# Side-chain preferences of a minibinder against a bacterial ligase domain

Target sequence: MVENGFRIILADENVKAILINIFGGILRCDVLAEGVVQAARKTGITVPVVIRMEGTNVEEGRQILADSGLNLITANDLKDAAGKIADIVQ

Starting minibinder, 89 residues: VYLVRRKKVILIFENGKTLSNFGAINIYDEPITEEEIRKDVLELFKLLYQALKEKGLPIIKKVKVVVILISEDGEIEYSFEFDQEELEQ

Predicted structure:
Amino acid sequence: MVENGFRIILADENVKAILINIFGGILRCDVLAEGVVQAARKTGITVPVVIRMEGTNVEEGRQILADSGLNLITANDLKDAAGKIADIVQ
Amino acid sequence: VYLVRRKKVILIFENGKTLSNFGAINIYDEPITEEEIRKDVLELFKLLYQALKEKGLPIIKKVKVVVILISEDGEIEYSFEFDQEELEQ
């Protein structure tokens, strides 16, 4: 569950960004994006979250993240995600 | 559904700086082996290494990472280290 993953990672006060990387040809990205938004709201997450999505309904998932009003950053692929992480961790 | 969470990540940079400041969650829809996890984790750090280099930022000399594989059968911990040579490949 994404929420539990956020809670455990955020227990470490040194963490300044989270990457979510989805590997799956059949995963519905719109359903997963809804889950990420709900988990982020529930945990009160304040650090940027970079999300790379692979699966079906990717564009719908991107829209859900964009409409959330949260600091949730979509990446087009893993290389794009790495570039965004590089900017944060420096 | 299988989840690989980074429990601990230590990035050691060429300028002597050490960071342990980002978390990651990989989500898989199929069972995954230790070898496949190592490959996916290494790929991320290879790409991070290249991104830092292209941006003119300090590059990574070594990565030390501990991950937890979470499944219906429980949790398994794995440790990996990647040197700069491996990150450049």
């Amino acid at each position: 569950m994404v929420e539990n993953g956020f809670r455990i990672i955020l227990a470490d006060e040194n963490v300044k960004a989270i990457l979510i990387n989805i590997f799956g040809g059949i995963l519905r990205c719109d359903v997963l994006a809804e889950g990420v938004v709900q988990a982020a709201r529930k945990t009160g997450i304040t650090v940027p979250v970079v999300i790379r999505m692979e699966g079906t309904n990717v564009e719908e998932g991107r829209q859900i993240l964009a409409d959330s009003g949260l600091n949730l950053i979509t990446a087009n692929d893993l290389k794009d995600a790495a570039g965004k992480i590089a900017d944060i961790v420096q | 559904v299988y989840l690989v969470r980074r429990k601990k990540v230590i990035l050691i940079f060429e300028n002597g700086k050490t960071l342990s400041n980002f978390g990651a969650i990989n989500i898989y829809d199929e069972p995954i082996t230790e070898e496949e996890i190592r490959k996916d984790v290494l790929e991320l750090f290879k790409l991070l290494y290249q991104a830092l280099k292209e941006k003119g930022l300090p590059i990574i000399k070594k990565v030390k990472v501990v991950v937890i594989l979470i499944s219906e059968d429980g949790e398994i911990e794995y440790s990996f280290e990647f040197d700069q040579e491996e990150l450049e490949q």

The target was a bacterial ATP-citrate synthase/succinyl-CoA ligase C-terminal domain-containing protein. The site centred on its strand from Ala17 to Phe23, which paired with the binder's third strand through backbone hydrogen bonds. On one side, the binder's first strand met the target helix carrying Gly5, Ile8 and Ile9. On the other, the binder's first helix lay against the target's C-terminal helix, from Leu78 onward.

All structures and outcomes here were computed, so better and worse describe predictions and not measured binding. Each candidate was compared with the parent, meaning the best design at that point.

## The strands and their neighbours

The first candidate carried Arg6Phe, in the binder's first strand, where the arginine had no lasting contact with the target. It was predicted to bind better and became the parent. The phenylalanine only grazed target Ile9, while binder Asn26 gained a hydrogen bond to target Asn21. The benefit may have been indirect, perhaps from a residue well suited to a β-strand.

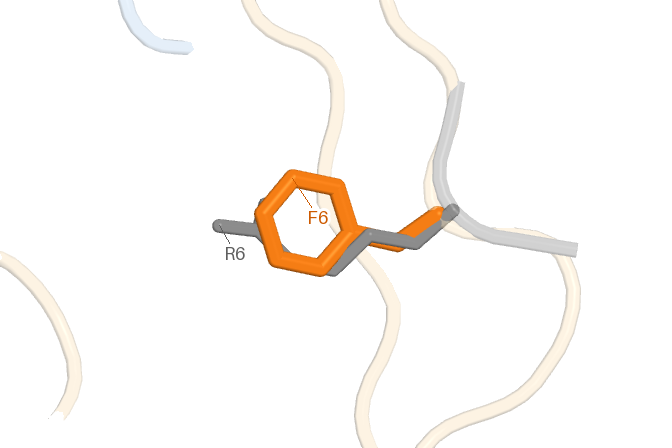
Arg6Phe, with no target residue near enough to draw; close-ups show the old side chain in gray, the new one in orange and target residues in blue. Here and below, any dashes link polar atoms that lie close in one sampled model; the description keeps to bonds found in a majority of the models.

Ile27Val + Asp40Ser changed a third-strand residue resting on target Phe6 and Ile22, and a helix residue resting on target Phe23. Predicted binding was about the same, and the parent was kept. Valine preserved the packing and the backbone bonds to target Asn21 and Phe23, whereas serine hardly reached Phe23. Keeping the strand pairing apparently sufficed.

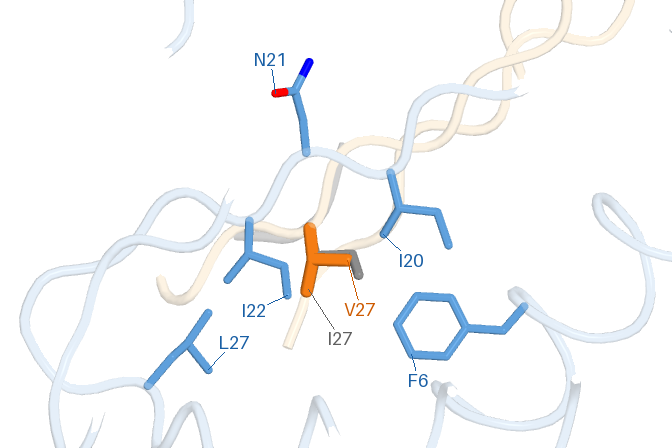
Ile27Val beside target Phe6, Ile20, Asn21, Ile22 and Leu27.

Phe22Leu replaced a third-strand ring that touched target Ala17, Leu19 and Ile85. The edit was expected neither to help nor to hurt, and was left out. Leucine lost Leu19 but held the other two, suggesting that a smaller hydrophobic group could serve here.

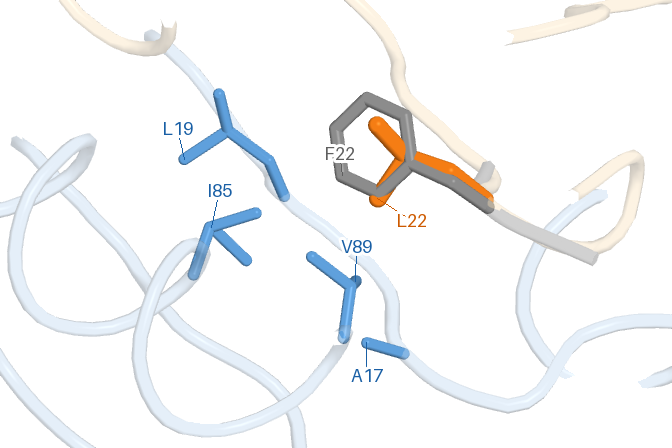
Phe22Leu among target Ala17, Leu19, Ile85 and Val89.

At the binder's N-terminus, Val1Ile enlarged a residue lying against target Val2. This candidate was predicted to bind much like the parent and did not replace it. Isoleucine also reached target Met1 and Leu27, but contacts at a chain end may be too mobile to add much.

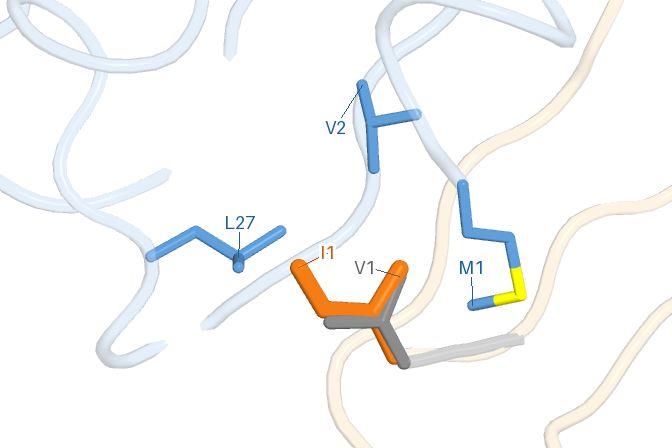
Val1Ile near target Met1, Val2 and Leu27.

## Along the paired strand

Tyr28Phe removed the hydroxyl from a third-strand ring that leaned on target Phe23. It was expected to hurt, so tyrosine stayed. The new ring still met Phe23, and the contacts did not explain the loss.

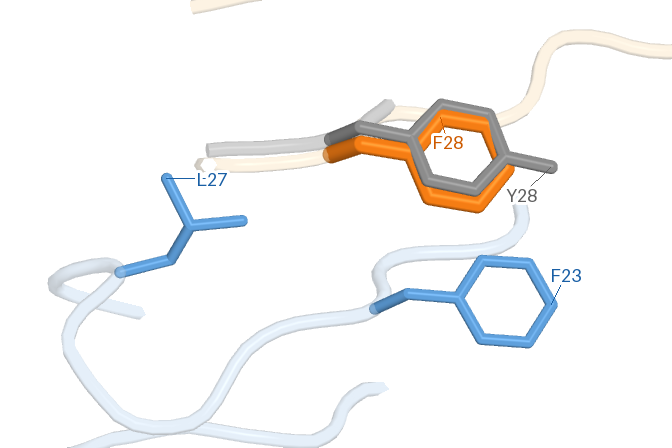
Tyr28Phe next to target Phe23 and Leu27.

Ala24Gly + Tyr28Phe combined that edit beside target Phe23 with removal of a third-strand methyl group that sat on target Leu19. The pair was predicted to bind worse and was dropped. Glycine only brushed target Ile9 and Leu19, and the ring only brushed target Phe23 and Leu27. Binder Asn26 and Ile27 also lost packing. Glycine's flexibility could have loosened the strand, although Tyr28Phe had already been unfavourable alone.

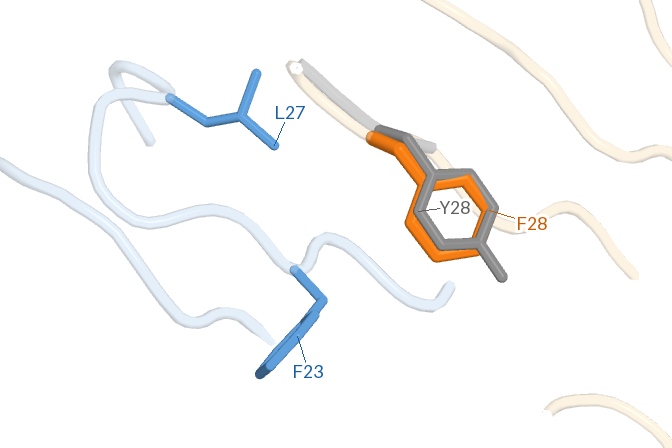
Tyr28Phe in the double edit, with target Phe23 and Leu27.

Next came Ile25Val + Leu57Gln. Binder Ile25, in the middle of the paired strand, touched target Gly5 and Ile20 and made backbone hydrogen bonds to target Leu19 and Asn21. Binder Leu57, in a loop, touched target Gln90. Predicted binding was essentially unchanged, and the parent stood. Valine kept the backbone bonds and Ile20, and glutamine kept Gln90. Being β-branched and hydrophobic, valine was probably a close stand-in for isoleucine.

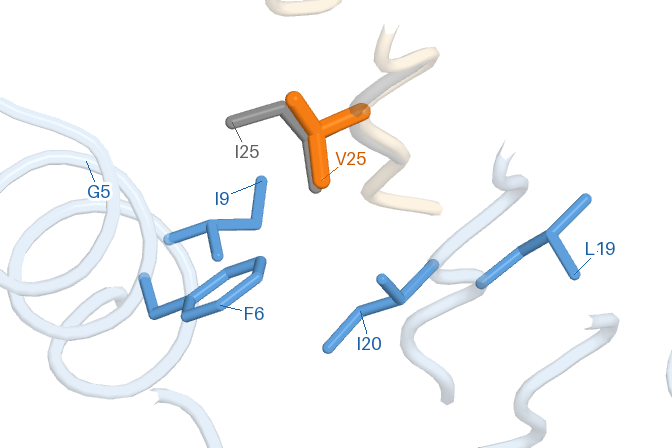
Ile25Val with target Gly5, Phe6, Ile9, Leu19 and Ile20.

Ile25Pro altered the same residue, with its packing on target Gly5 and Ile20 and its backbone pairing. This candidate was predicted to bind far worse and was discarded. Proline touched target Ile9 and Ile20 and retained the bond to Asn21, but the bond to Leu19 disappeared, as did binder Ala24's packing there. Proline has no amide hydrogen to donate, which likely broke the pairing at its centre.

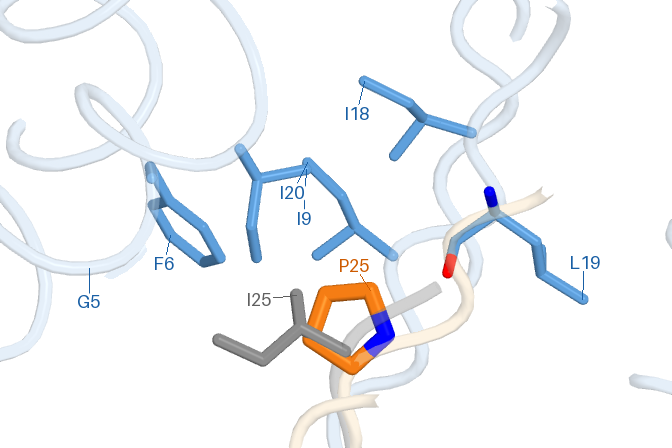
Ile25Pro facing target Gly5, Phe6, Ile9, Ile18, Leu19 and Ile20.

Ala24Val put a branched side chain where the binder's alanine met target Leu19. It was expected to make no real difference and was not adopted. Valine touched the same leucine and found no further partner.

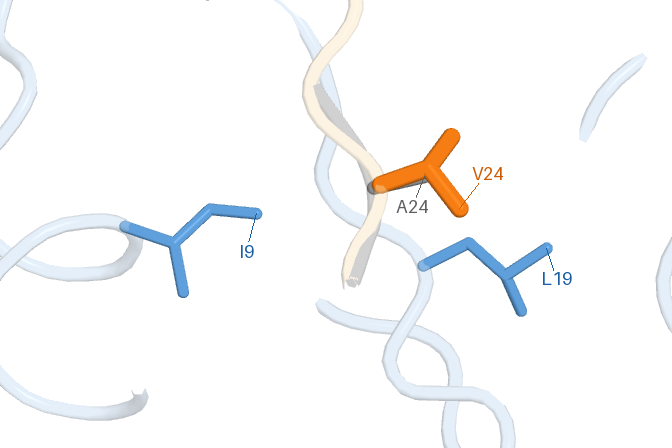
Ala24Val beside target Ile9 and Leu19.

Ala24Ile placed a still larger group at that contact with target Leu19. Binding was again predicted to match the parent, which kept its alanine. Leu19 remained the only partner, so the position seemed to have room for bulk without rewarding it.

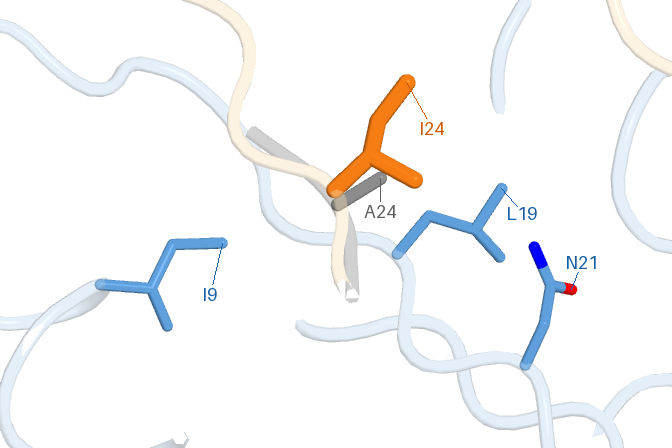
Ala24Ile beside target Ile9, Leu19 and Asn21.

Ile25Arg introduced a charge where the isoleucine had met target Gly5 and Ile20. It was predicted to bind worse and was set aside. Arginine kept the backbone pairing, touched target Ile9, hydrogen-bonded to that residue's backbone and formed a salt bridge with target Asp12. However, the original packing was gone, and binder Arg5, Leu19 and Phe22 lost contacts too. The polar gains probably could not repay the cost of a long, charged side chain in a hydrophobic spot.

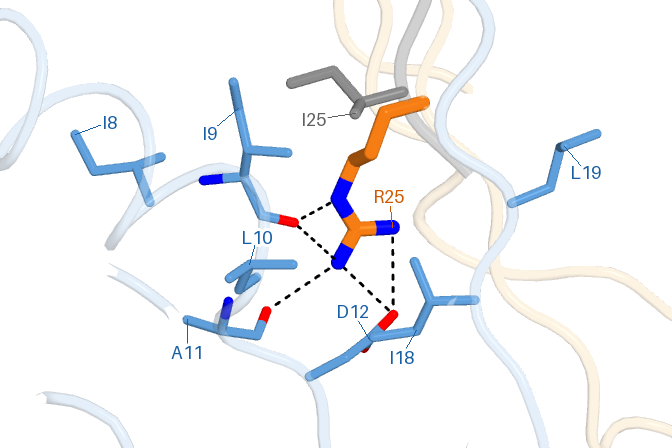
Ile25Arg with target residues including Ile8, Ile9, Asp12 and Leu19.

Ala24Gln + Leu48Gln changed the strand residue on target Leu19 and a helix residue on target Ile85 and Ala86. Together they were expected to hurt greatly, and neither was kept. Binder Gln24 still met Leu19, but Gln48 only skimmed target Ala82, Ile85 and Ala86. A polar amide between hydrophobic helix faces was the likelier cause, though neither edit was tested alone.

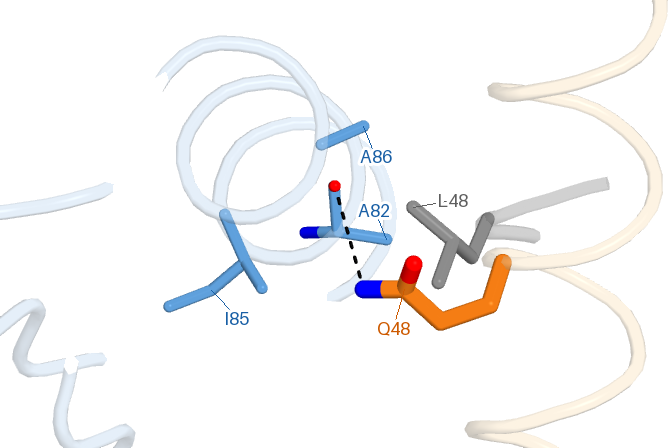
Leu48Gln opposite target Ala82, Ile85 and Ala86.

Phe22Tyr + Ile25Met edited two third-strand residues, the first touching target Ala17, Leu19 and Ile85, the second target Gly5 and Ile20. The candidate was predicted to bind worse, leaving the parent in place. Tyrosine traded Leu19 for target Val89, methionine added target Phe6 and Ile9, and binder Leu48 lost target Ile85. Either a partly buried hydroxyl or the loss of β-branching might have outweighed the added contacts.

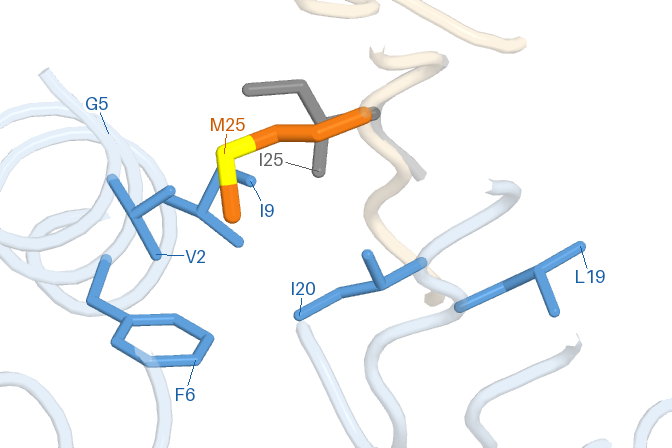
Ile25Met among target Val2, Gly5, Phe6, Ile9, Leu19 and Ile20.

## The flanking helices and the strand between them

Arg5Val shortened a first-strand residue that had rested on target Ile8. It was predicted to bind far better and became the new parent. Valine settled against target Gly5, Ile8 and Ile9. Nearby, binder Lys7 reached target Ile8 and binder Lys8 formed a salt bridge with target Asp12, although some packing was lost elsewhere. A compact hydrophobic group likely suited this nonpolar helix face better than arginine and let the strand lie closer.

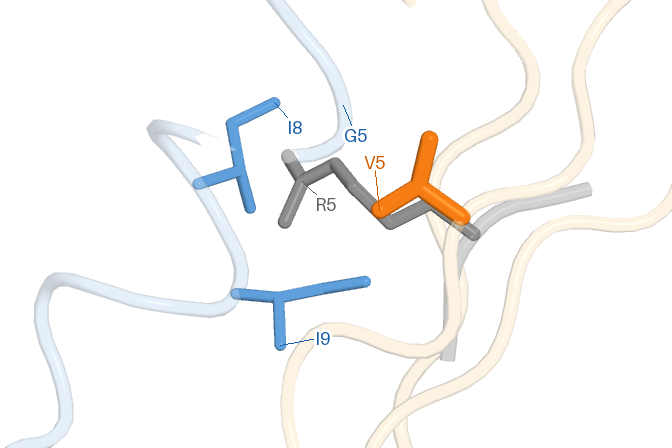
Arg5Val against target Gly5, Ile8 and Ile9.

Across the interface, Leu48Met changed a binder helix residue that now touched only target Ala86. The predicted effect was neutral, so leucine remained. Methionine spread over target Ala82, Ile85 and Ala86, while binder Lys55 lost its packing on target Gly83 and Ala86. The gains and losses may have cancelled.

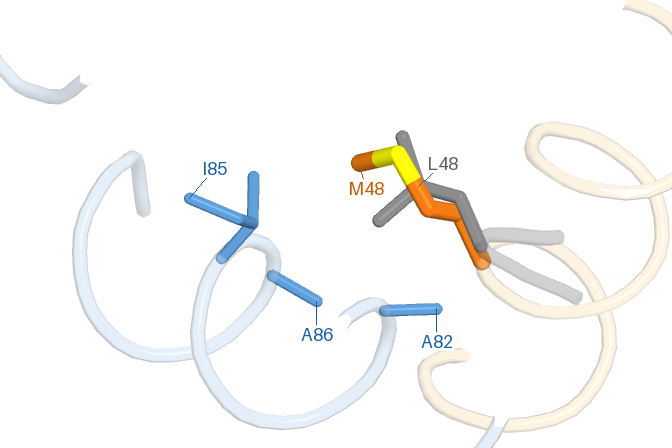
Leu48Met opposite target Ala82, Ile85 and Ala86.

Asn26Phe + Leu52Tyr replaced a third-strand asparagine, which hydrogen-bonded to target Asn21 and touched target Phe23, and a helix leucine on target Ala86. The pair was expected to help, and both edits passed into the parent. Phenylalanine gave up the hydrogen bond and lay against Asn21 and Phe23, while tyrosine stayed on Ala86. Binder Leu48 also gained target Ala82. Broader aromatic packing was a plausible reason, but the credit could not be divided.

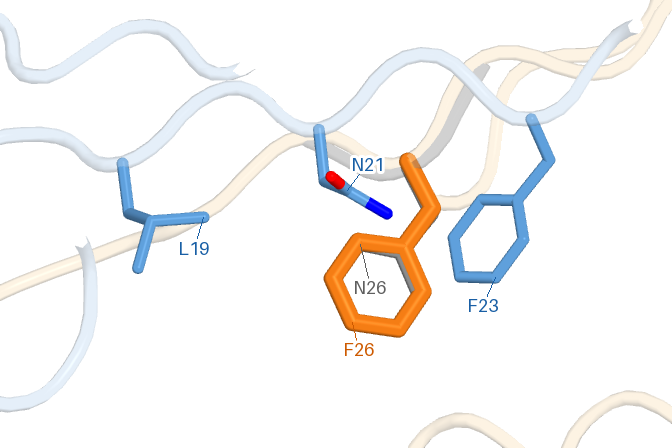
Asn26Phe over target Leu19, Asn21 and Phe23.

Ile25Ser + Tyr28Val shrank two third-strand residues. In this parent, the isoleucine touched target Gly5, Phe6 and Ile9, and the tyrosine touched target Phe23. The candidate was predicted to bind worse and went no further. Serine kept the backbone bonds but none of the packing, while valine still met Phe23. Lost hydrophobic contact at position 25 could account for this, but removing the tyrosine may also have mattered.

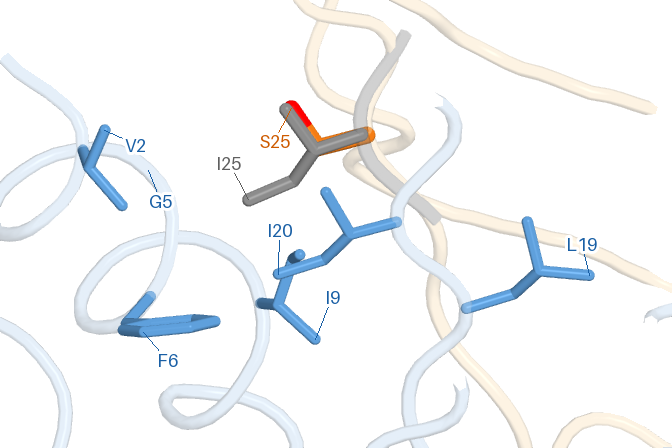
Ile25Ser with target Val2, Gly5, Phe6, Ile9, Leu19 and Ile20.

Leu44Phe enlarged a binder helix residue sitting on target Leu78. It was predicted to bind about as well as the parent and was not carried forward. The ring additionally reached target Leu19 and Ala82, which suggested spare room at a position that leucine already served adequately.

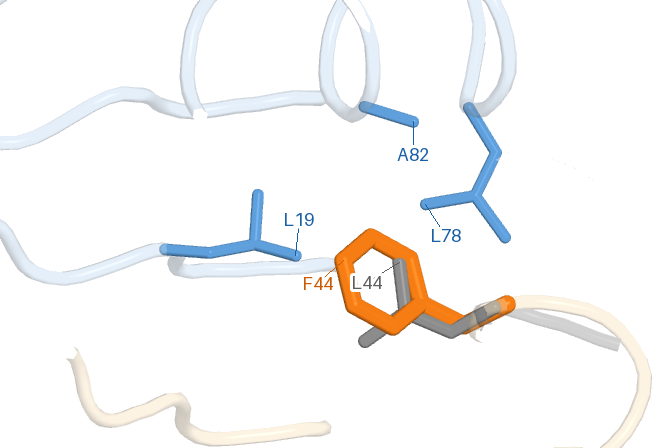
Leu44Phe among target Leu19, Leu78 and Ala82.

Tyr52Arg exchanged the binder helix's ring on target Ala86 for a charged side chain. Little change in binding was expected, and tyrosine stayed. Arginine made only glancing contact with target Ala86, Val89 and Gln90, and binder Asn21 lost its hydrogen bond to the Val89 backbone. This tolerance hinted, without proving it, that Asn26Phe had mattered more in the earlier pair.

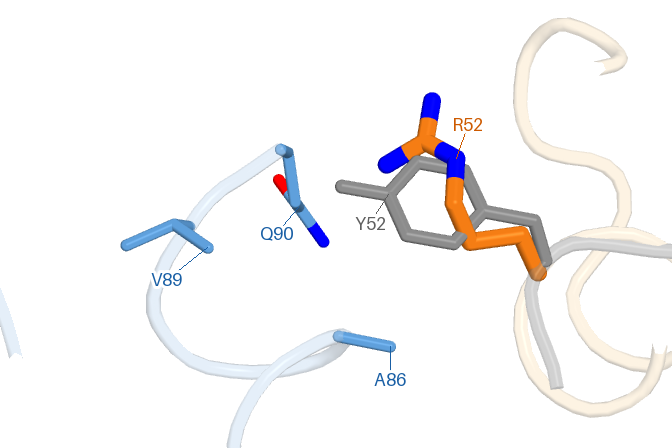
Tyr52Arg near target Ala86, Val89 and Gln90.

## The whole interface

The best design carried Arg5Val + Arg6Phe + Asn26Phe + Leu52Tyr. It was predicted to bind far better than the start, with a confidently modelled interface.

Final sequence: VYLVVFKKVILIFENGKTLSNFGAIFIYDEPITEEEIRKDVLELFKLLYQAYKEKGLPIIKKVKVVVILISEDGEIEYSFEFDQEELEQ

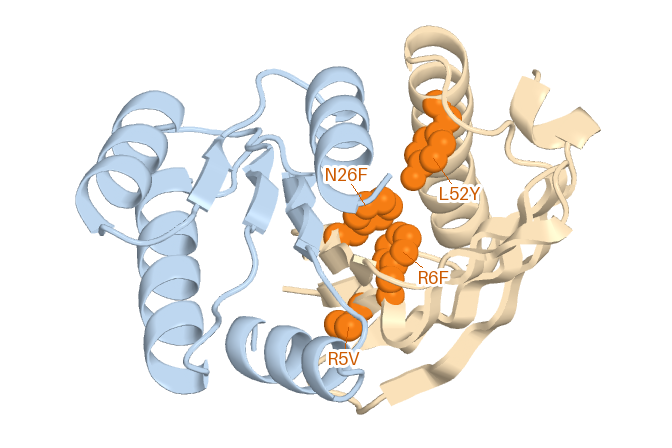
The final complex, with the target in pale blue, the binder in pale orange and the side chains that differ from the start as orange spheres.

The predictions favoured a binder whose positions 23, 25 and 27 paired backbone to backbone with the target strand, with hydrophobic packing on both sides. Toward the target's N-terminal helix, they favoured compact, β-branched residues: valine at binder position 5 and isoleucine or valine at 25. Phenylalanine at 6 was also preferred, despite little direct contact. Around target Phe23, the best combination was tyrosine at 28 and phenylalanine at 26, the latter introduced only alongside Leu52Tyr. Against the C-terminal helix, leucine or methionine suited position 48.

Extra hydrophobic bulk at binder positions 1, 24 and 44 brought no predicted gain. The predictions argued against proline or arginine at 25, arginine at 5 and removal of the Tyr28 hydroxyl. With less certainty, because the edits came in pairs, they also disfavoured serine at 25 and glutamine at 48, both polar groups facing nonpolar parts of the target.